# Side-chain swaps in a minibinder against dTDP-4-dehydrorhamnose 3,5-epimerase

The target was dTDP-4-dehydrorhamnose 3,5-epimerase, an enzyme of the pathway that makes the sugar donor dTDP-L-rhamnose.

Target sequence: MQIKNYPIEGVVEITPRIFADDRGAFLETFSAKLFAEAGISDTFVQDNQSISKKGVLRGLHFQKPPYAQAKLVSVVVGRALDVAVDIRKGSPTYGQHVTCLLEADKRNCFFIPVGFAHGFVALEEGTVFQYKCSNYYNKESEGGLLWNDPALNIDWGIEQPLISEKDEILPTLEGFDSPF

The binder was a 71-residue miniprotein with two helices joined by a loop.

Starting sequence: SFENMTRKQLRAALKVIREQLMALWKLSGIDGSSDEDLRNGLGDDPAINAEIRRLLEEFRAALRQYMKLAQ

In silico complex, binder last:
């Protein structure tokens, strides 16, 4: 198991060991004991999956306290660029982001702590994105940030993403009153 | 009319339009349930759908002007 830390505190990439032979492959996709060694001690209570066309962009999303979510995300089929934006008040990296290329062939996963806005863009047709959440879905606590906000300056690597109308109207970082 | 607004005025306009859109989507019974992107924001009521489309165009116009001034 390989662990990559980022300049933004709390965000971690984990690349699992894959055991392969002529019959196929085996990996542990999540291990609470091993992931705690990487600083991931959240209890995950819900797993979600989405299937996206190439160029579909979802985000940037979060849930407000007390329904805040940490997420552990990966790609089962295809490739996605994952983005985490630090929106923790008082953080020295507030408003900064990190990206992680998620690849089914690597089975790498990316941990987004509570206090981040999260999104991804599918880089291949039929990309299957899977993630664990530390809290259940709560519609009334949903919030977000605009994916192409100049203040965030995120390079998604795609010029004309396919985005829902709800994600097109998310607020900008300027004037944003973070709940974190 | 957005051309003459300050960035602060444009942020306020964007917030109001967003709140109006969210209310109309809720009224139509269309929302981002457990998967935030399951719906297009259109339901069965043509009058509500027409107002949603009008507000989306207004939002896009205000946002284009805001982005221009944010540079």
């Amino acid at each position: 198991m390989q662990i990559k830390n980022y300049p933004i505190e709390g965000v971690v990439e984990i690349t699992p060991r894959i055991f392969a032979d002529d019959r196929g492959a085996f990996l542990e996709t999540f291990s609470a004991k091993l992931f705690a060694e990487a600083g991931i001690s959240d209890t995950f209570v819900q797993d979600n999956q989405s299937i996206s066309k190439k160029g579909v962009l979802r985000g940037l999303h979060f849930q407000k306290p007390p329904y805040a979510q940490a997420k552990l995300v990966s790609v089962v089929v295809g490739r996605a660029l994952d983005v985490a934006v630090d929106i923790r008040k008082g953080s020295p990296t507030y408003g900064q982001h990190v990206t992680c290329l998620l690849e089914a062939d690597k089975r790498n996963c990316f941990f987004i702590p509570v206090g981040f806005a999260h999104g991804f863009v599918a880089l291949e047709e039929g990309t299957v994105f899977q993630y664990k959440c530390s809290n259940y879905y709560n519609k009334e606590s949903e919030g977000g940030l605009l994916w192409n906000d100049p203040a965030l300056n995120i390079d998604w690597g795609i010029e004309q993403p396919l985005i829902s109308e709800k994600d097109e109207i998310l607020p900008t970082l300027e004037g944003f009153d973070s709940p974190f | 009319s957005f051309e003459n607004m300050t960035r602060k005025q444009l942020r306020a306009a964007l917030k109001v339009i967003r709140e109006q859109l969210m209310a109309l989507w809720k009224l139509s019974g269309i929302d981002g349930s457990s998967d935030e992107d399951l719906r297009n924001g259109l339901g069965d009521d043509p009058a509500i759908n027409a107002e949603i489309r009008r507000l989306l165009e207004e939002f896009r116009a205000a946002l284009r002007q805001y982005m221009k001034l944010a540079q």

The target's site combined a hydrophobic patch (Leu146, Pro150, Ile169 and Pro171), several glutamates (Glu165, Glu168 and Glu174) and a polar region around Arg58, Tyr137, Lys139, Glu142 and Lys166. The binder's helices covered the patch and the three glutamates beside it, while its loop faced the polar region. All structures and outcomes described here were computed, and none was measured.

Each trial was built on and compared with the current lead, the best design up to that point.

## 1. Arg11Met and Tyr66Trp

With Arg11Met and Tyr66Trp, the design ranked about level with the start, which remained the lead. In helix 1, Met11 still lay against the target's Glu174 but could not form arginine's salt bridge. In helix 2, Trp66 kept contact with target Thr172 and traded a hydrogen bond to Glu174 for packing on Pro150. The binder's Asp31 also lost its salt bridge to target Lys139. The added nonpolar contact may have offset these polar losses.

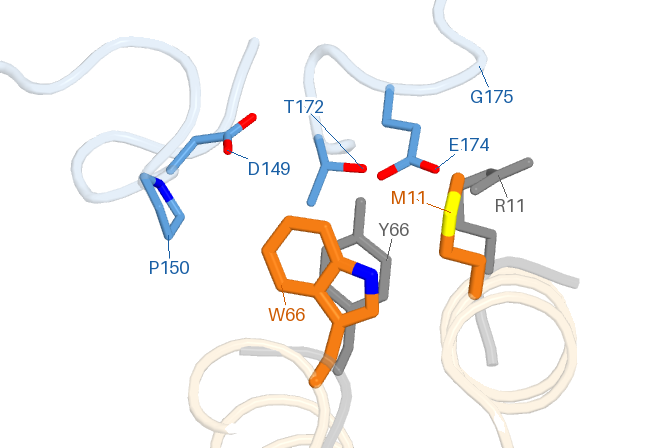
Tyr66Trp and Arg11Met beside Pro150, Thr172 and Glu174, with old side chains in gray, new ones in orange and target residues in blue. Here and below, any dashes link polar atoms that lie close in one sampled model; only those that persist from model to model count as bonds in the text.

## 2. Gly32Tyr and Phe59Ile

Gly32Tyr with Phe59Ile was strongly disfavored by the calculation. In the lead, the loop's Gly32 grazed target Tyr137, Glu142 and Lys166, and Phe59 in helix 2 rested on target Ile169. The variant could not be placed reliably. Crowding in the loop and poorer coverage of Ile169 were both possible causes.

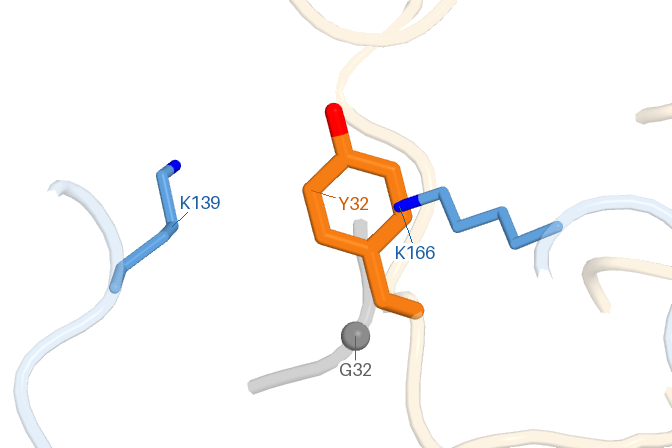
Gly32Tyr near target Lys139 and Lys166, with the variant overlaid on the earlier design's pose.

## 3. Ser34Gln

The single swap Ser34Gln ranked better and became the current lead. Serine at this loop position had leaned on the target's Tyr137. Glutamine instead met His61 and Glu142, and made hydrogen bonds involving backbone atoms with Glu142 and Gly143. In this version of the loop, a longer polar side chain apparently reached useful partners.

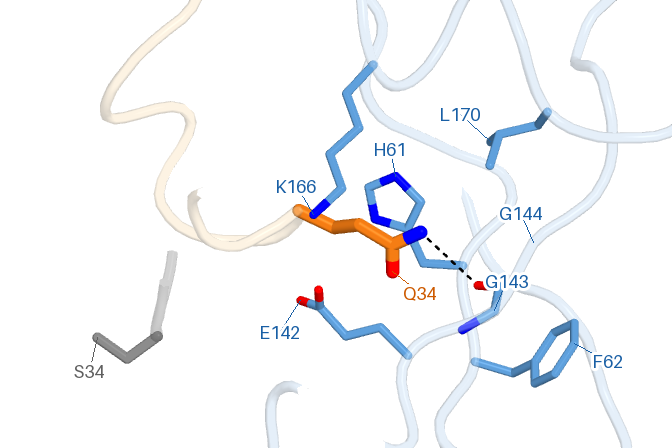
Ser34Gln among target His61, Glu142 and Gly143, with the old binder overlaid on the new pose.

## 4. Met22Tyr and Asp31Glu

Met22Tyr and Asp31Glu together were favored, and both were carried forward. Met22 in helix 1 had made no lasting contact, whereas Tyr22 packed against target Ile169, a good match for an aromatic ring. Glu31 preserved the packing and salt bridge with target Lys139, though a backbone hydrogen bond was lost. The extra coverage of Ile169 offered a plausible explanation, but neither swap was tested alone.

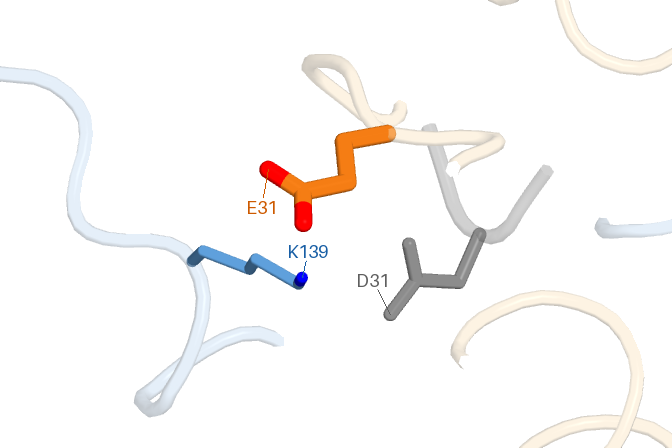
Asp31Glu next to the target's Lys139.

## 5. Glu31Thr and Gly32Ile

The variant carrying Glu31Thr and Gly32Ile ranked worse and was set aside. Short, neutral Thr31 only brushed target Lys139, where glutamate had formed a salt bridge. Ile32 packed on target Lys166 but lacked glycine's backbone hydrogen bond to Tyr137. The new packing seemingly did not repay the lost polar interactions.

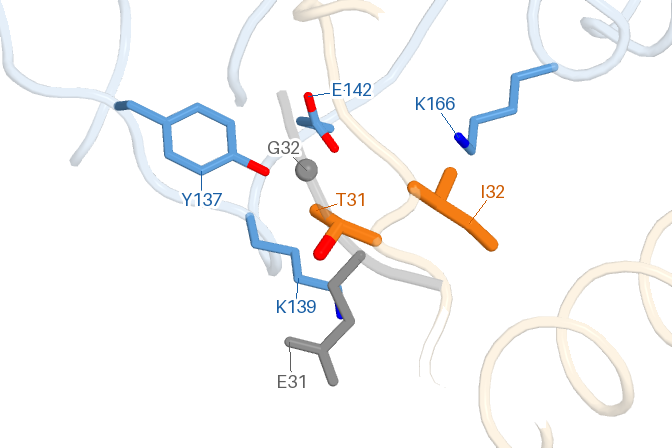
Gly32Ile and Glu31Thr near target Tyr137, Lys139 and Lys166, with the old binder superposed on the new pose.

## 6. Arg7Lys and Asp35Leu

Pairing Arg7Lys with Asp35Leu was disfavored, so the lead stood. Lys7 in helix 1 retained the salt bridge to target Glu174. Asp35 had lightly touched target Arg58, and Leu35 found no stable partner. Removing a negative charge near that arginine may have mattered, but such small contact changes did not clearly explain the result.

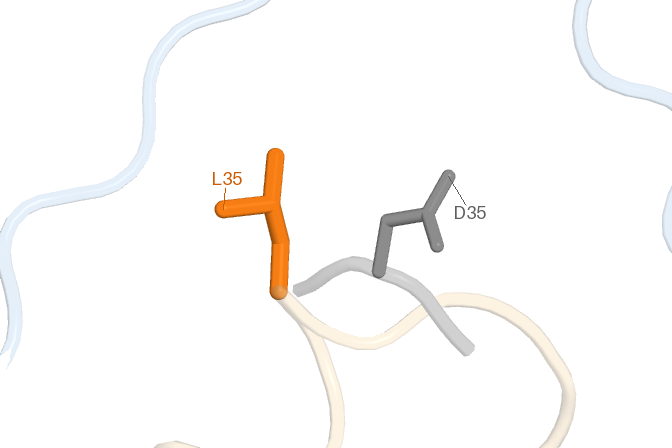
Asp35Leu, with the old binder overlaid on the new pose and no target residue close enough to draw.

## 7. Asp35Asn and Leu56Gly

Asp35Asn plus Leu56Gly ranked far worse than the current lead. Asn35 gained a backbone hydrogen bond with target Arg58. In helix 2, however, Gly56 gave up leucine's packing on target Glu165, and the binder's Arg60 lost its salt bridge to target Glu168. Glycine removes contact surface and tends to destabilize helices, which made it the likelier cause.

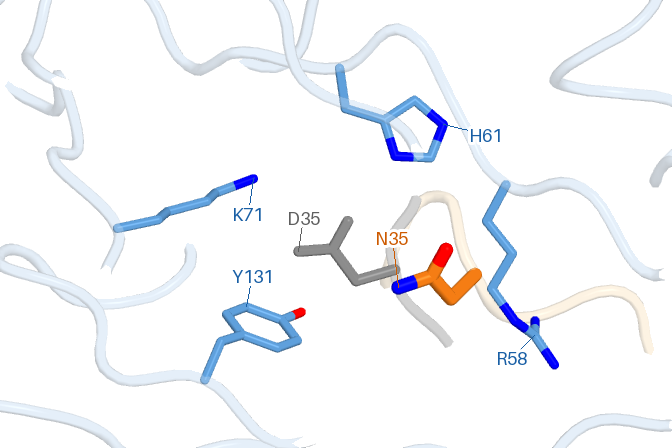
Asp35Asn with target Arg58, His61, Lys71 and Tyr131.

## 8. Arg11Met and Ser33Ala

Arg11Met and Ser33Ala left the ranking essentially unchanged, and neither was kept. Met11 again touched target Glu174 without a salt bridge. Ala33 formed backbone hydrogen bonds with target Tyr137 and Glu142, which serine had only skimmed. Together with trial 1, this suggested that the Arg11 salt bridge was dispensable, although a partner swap could have compensated each time.

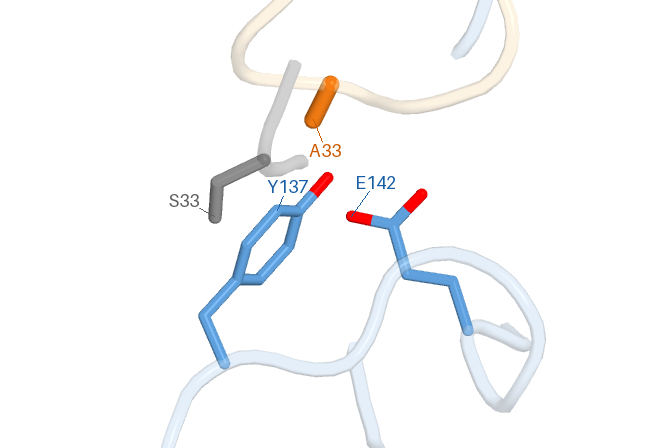
Ser33Ala beside target Tyr137 and Glu142.

## 9. Arg18Lys and Arg39Met

The combination of Arg18Lys and Arg39Met was heavily disfavored. From helix 1, Arg18 had packed on target Ile169 and Pro171 and hydrogen-bonded to the Ile169 backbone. Lys18 kept only the Ile169 packing.

The loop, by contrast, gained contacts. Where Arg39 had had no steady partner, Met39 lay along target Leu162, Ile163 and Ser164 and made a main-chain hydrogen bond with Glu165, while the binder's Asp37 formed a salt bridge with target Lys166. A fall despite these gains suggested that Arg18's guanidinium group supplied something that positive charge alone could not.

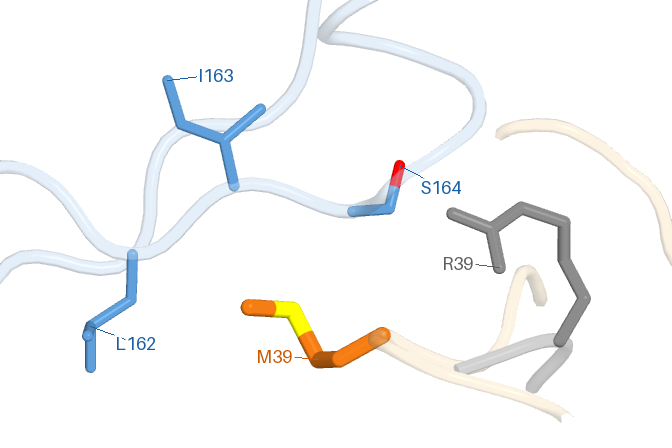
Arg39Met beside target Leu162, Ile163 and Ser164, with the old binder overlaid on the new pose.

## 10. Arg18Tyr and Glu31Asp

Arg18Tyr with Glu31Asp ranked far worse. No trustworthy pose emerged, so the fate of the contacts with target Ile169, Pro171 and Lys139 could not be read. Asp31 had already paired with Lys139 in earlier leads, so suspicion fell mainly on Tyr18, whose rigid ring is a poor mimic of arginine.

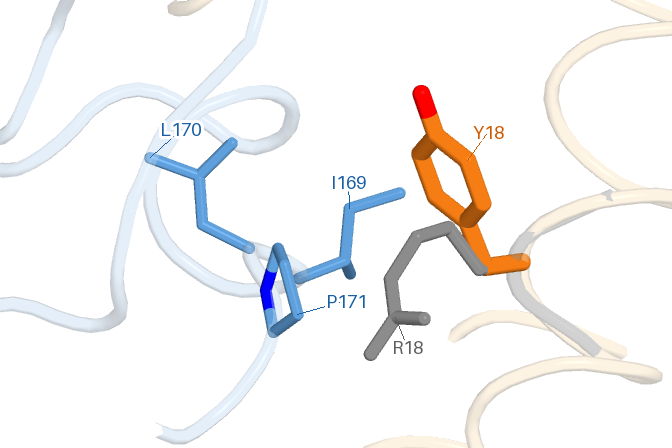
Arg18Tyr near target Ile169, Leu170 and Pro171, with the variant superposed on the earlier design's pose.

## 11. Arg39Ala and Leu63Glu

With Arg39Ala and Leu63Glu, the design ranked worse. Position 39 made no steady contact before or after. Leu63 in helix 2 had packed on target Leu146, whereas Glu63 hardly reached Leu146 or Glu168. The binder's Arg60 also lost its salt bridge to Glu168, and its Met67 left target Asn148. Repulsion between Glu63 and Glu168 may have compounded the loss of packing.

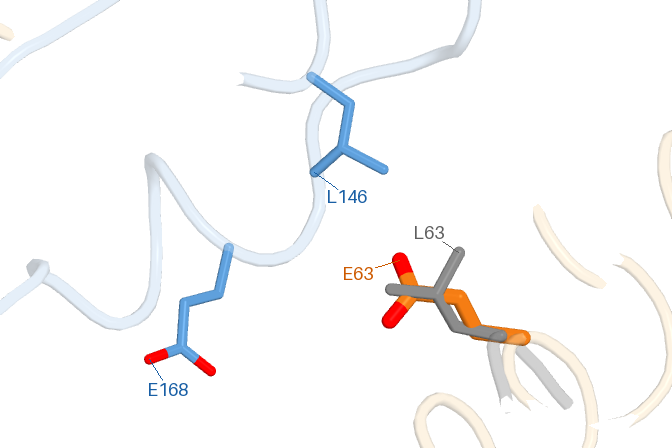
Leu63Glu beside target Leu146 and Glu168.

## 12. Leu63Lys

On its own, Leu63Lys was strongly disfavored, and the lead did not change. The swap put a charged side chain where leucine had covered target Leu146. The resulting complex was too uncertain for its contacts to explain the drop.

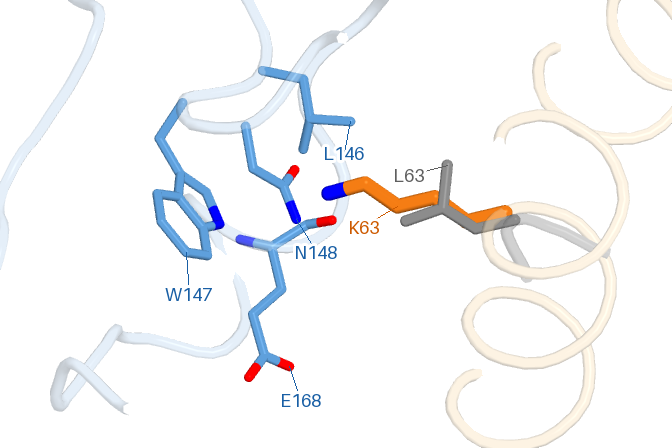
Leu63Lys near target Leu146, Asn148 and Glu168, with the variant overlaid on the earlier design's pose.

## 13. Leu63Lys and Ala70Leu

Leu63Lys combined with Ala70Leu ranked better, giving a new lead. Lys63 kept the packing on target Leu146 and added a salt bridge to Glu168 and a hydrogen bond to that residue's backbone, a fitting use of a hydrocarbon stem with a charged tip. Leu70, near the end of helix 2, sat on target Pro150 as alanine had. Elsewhere, the binder's Arg60 switched from Glu168 to Glu165, its Tyr66 gained a hydrogen bond to Thr172, and its Met67 reached Leu146.

Only Ala70Leu separated this variant from trial 12, so it made the difference when Lys63 was present. The larger side chain perhaps steadied the helix against Pro150, though its value without Lys63 was untested.

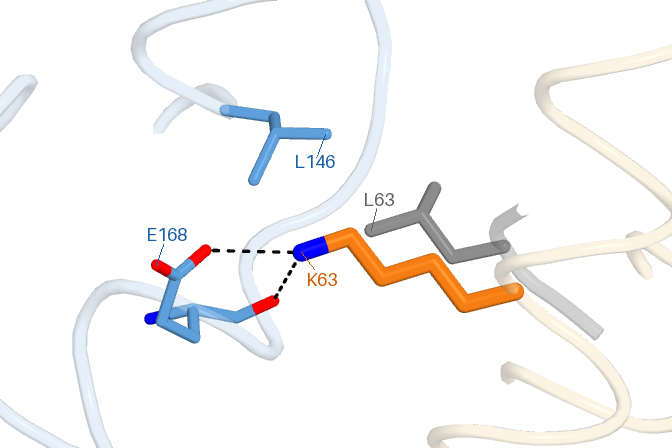
Leu63Lys with target Leu146 and Glu168.

## 14. Gly32Ser and Asp37Glu

The loop swaps Gly32Ser and Asp37Glu were neither favored nor disfavored, and the lead was retained. Both original residues had made only glancing contacts. Ser32 now packed on target Tyr137, and Glu37 formed a salt bridge with target Arg58. The cost of ordering and desolvating these polar groups may have cancelled their benefit.

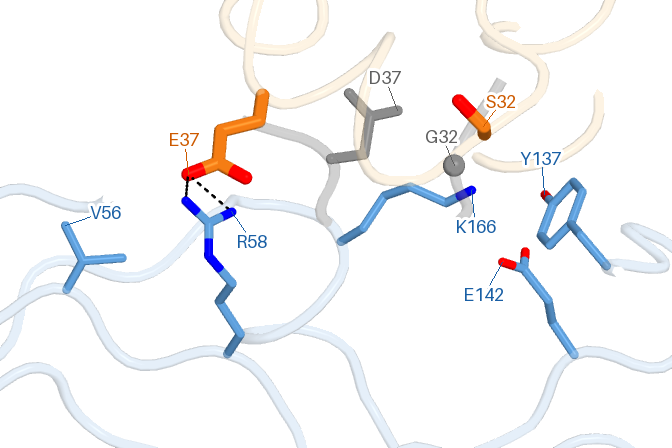
Gly32Ser and Asp37Glu among target Arg58, Tyr137, Glu142 and Lys166.

## 15. Asp35Glu and Phe59Trp

Asp35Glu and Phe59Trp gave a design that ranked far worse. In the lead, Asp35 had no consistent partner and Phe59 lay on target Ile169, but the variant had no dependable pose. As in trial 2, a close steric fit around phenylalanine was a reasonable inference, with the caution that each replacement came with a loop swap.

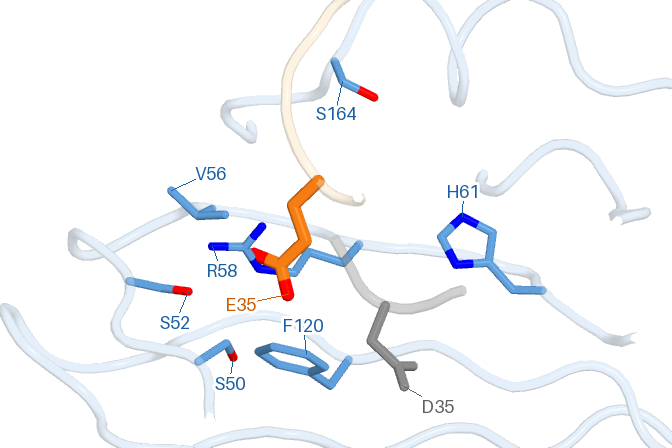
Asp35Glu near target Val56, Arg58 and His61, with the variant superposed on the earlier design's pose.

## 16. Lys15Ala and Gln34Ser

Lys15Ala with Gln34Ser was favored by the calculation, and both swaps were kept. Position 15 in helix 1 had no steady target contact in either form. Gln34 by now only grazed target Tyr137, whereas the restored serine packed on Lys166 and hydrogen-bonded to Asp167. The binder's Gly32 and Asp37 also engaged target Lys166, and its Asp35 formed a salt bridge with target Arg58.

Compared with trial 3, this suggested that the preferred residue at position 34 depended on how the whole loop sat. An indirect contribution from Ala15, a good helix former, could not be excluded.

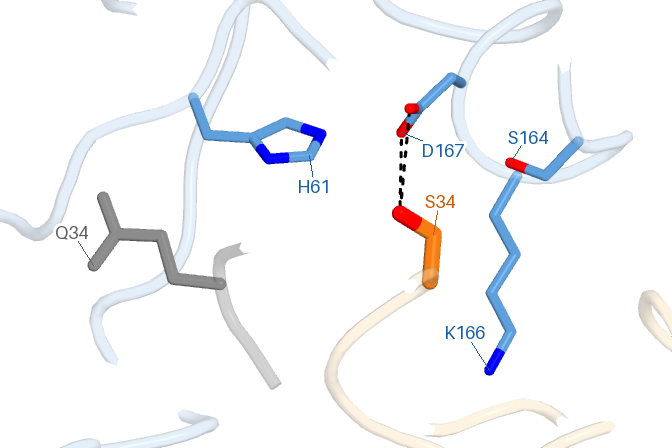
Gln34Ser near target Lys166 and Asp167, with the old binder overlaid on the new pose.

## The final design

The lead from trial 16 was the best overall. It ranked far better than the start and had a confidently predicted interface. It carried Lys15Ala, Met22Tyr, Asp31Glu, Leu63Lys and Ala70Leu, with position 34 back at its original serine.

Final sequence: SFENMTRKQLRAALAVIREQLYALWKLSGIEGSSDEDLRNGLGDDPAINAEIRRLLEEFRAAKRQYMKLLQ

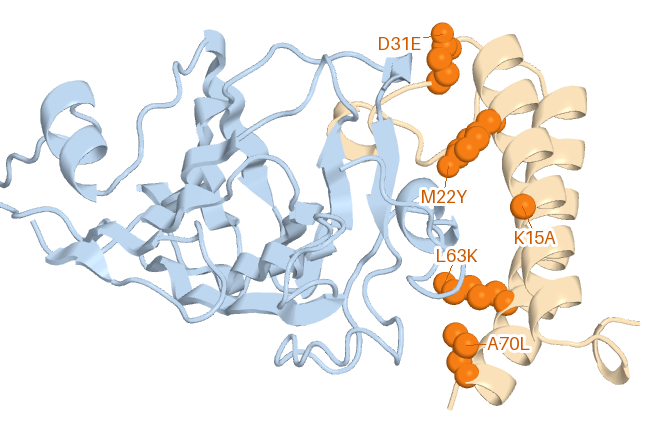
The whole final complex, with the target in pale blue, the binder in pale orange and side chains that differ from the start as orange spheres.

## What the target wanted from a binder

The predictions favored a nonpolar enclosure for target Ile169, built from the binder's Leu21, Tyr22, Trp25 and Phe59, with Arg18 bonding to the Ile169 backbone. Along helix 2, they favored Leu56 against target Glu165, and Met67 and Leu70 over target Pro150. Positive side chains at binder positions 7, 11 and 60 met the target's glutamates, although methionine was tolerated at 11. Lysine at 63 was favored only alongside Leu70.

In the loop, the preferred designs had an acidic residue at 31 for target Lys139, a small residue at 32, and polar residues at 34, 35 and 37, which in the end faced target Arg58, Lys166 and Asp167.

Designs ranked worse when they replaced Arg18 or Phe59, placed glycine at 56 or glutamate at 63, or put a bulky side chain at 32. Each of those changes came with a second swap, so they were probable liabilities rather than isolated ones. Overall, the predictions favored added loop contacts only when the helices kept their hold on the hydrophobic patch and its rim.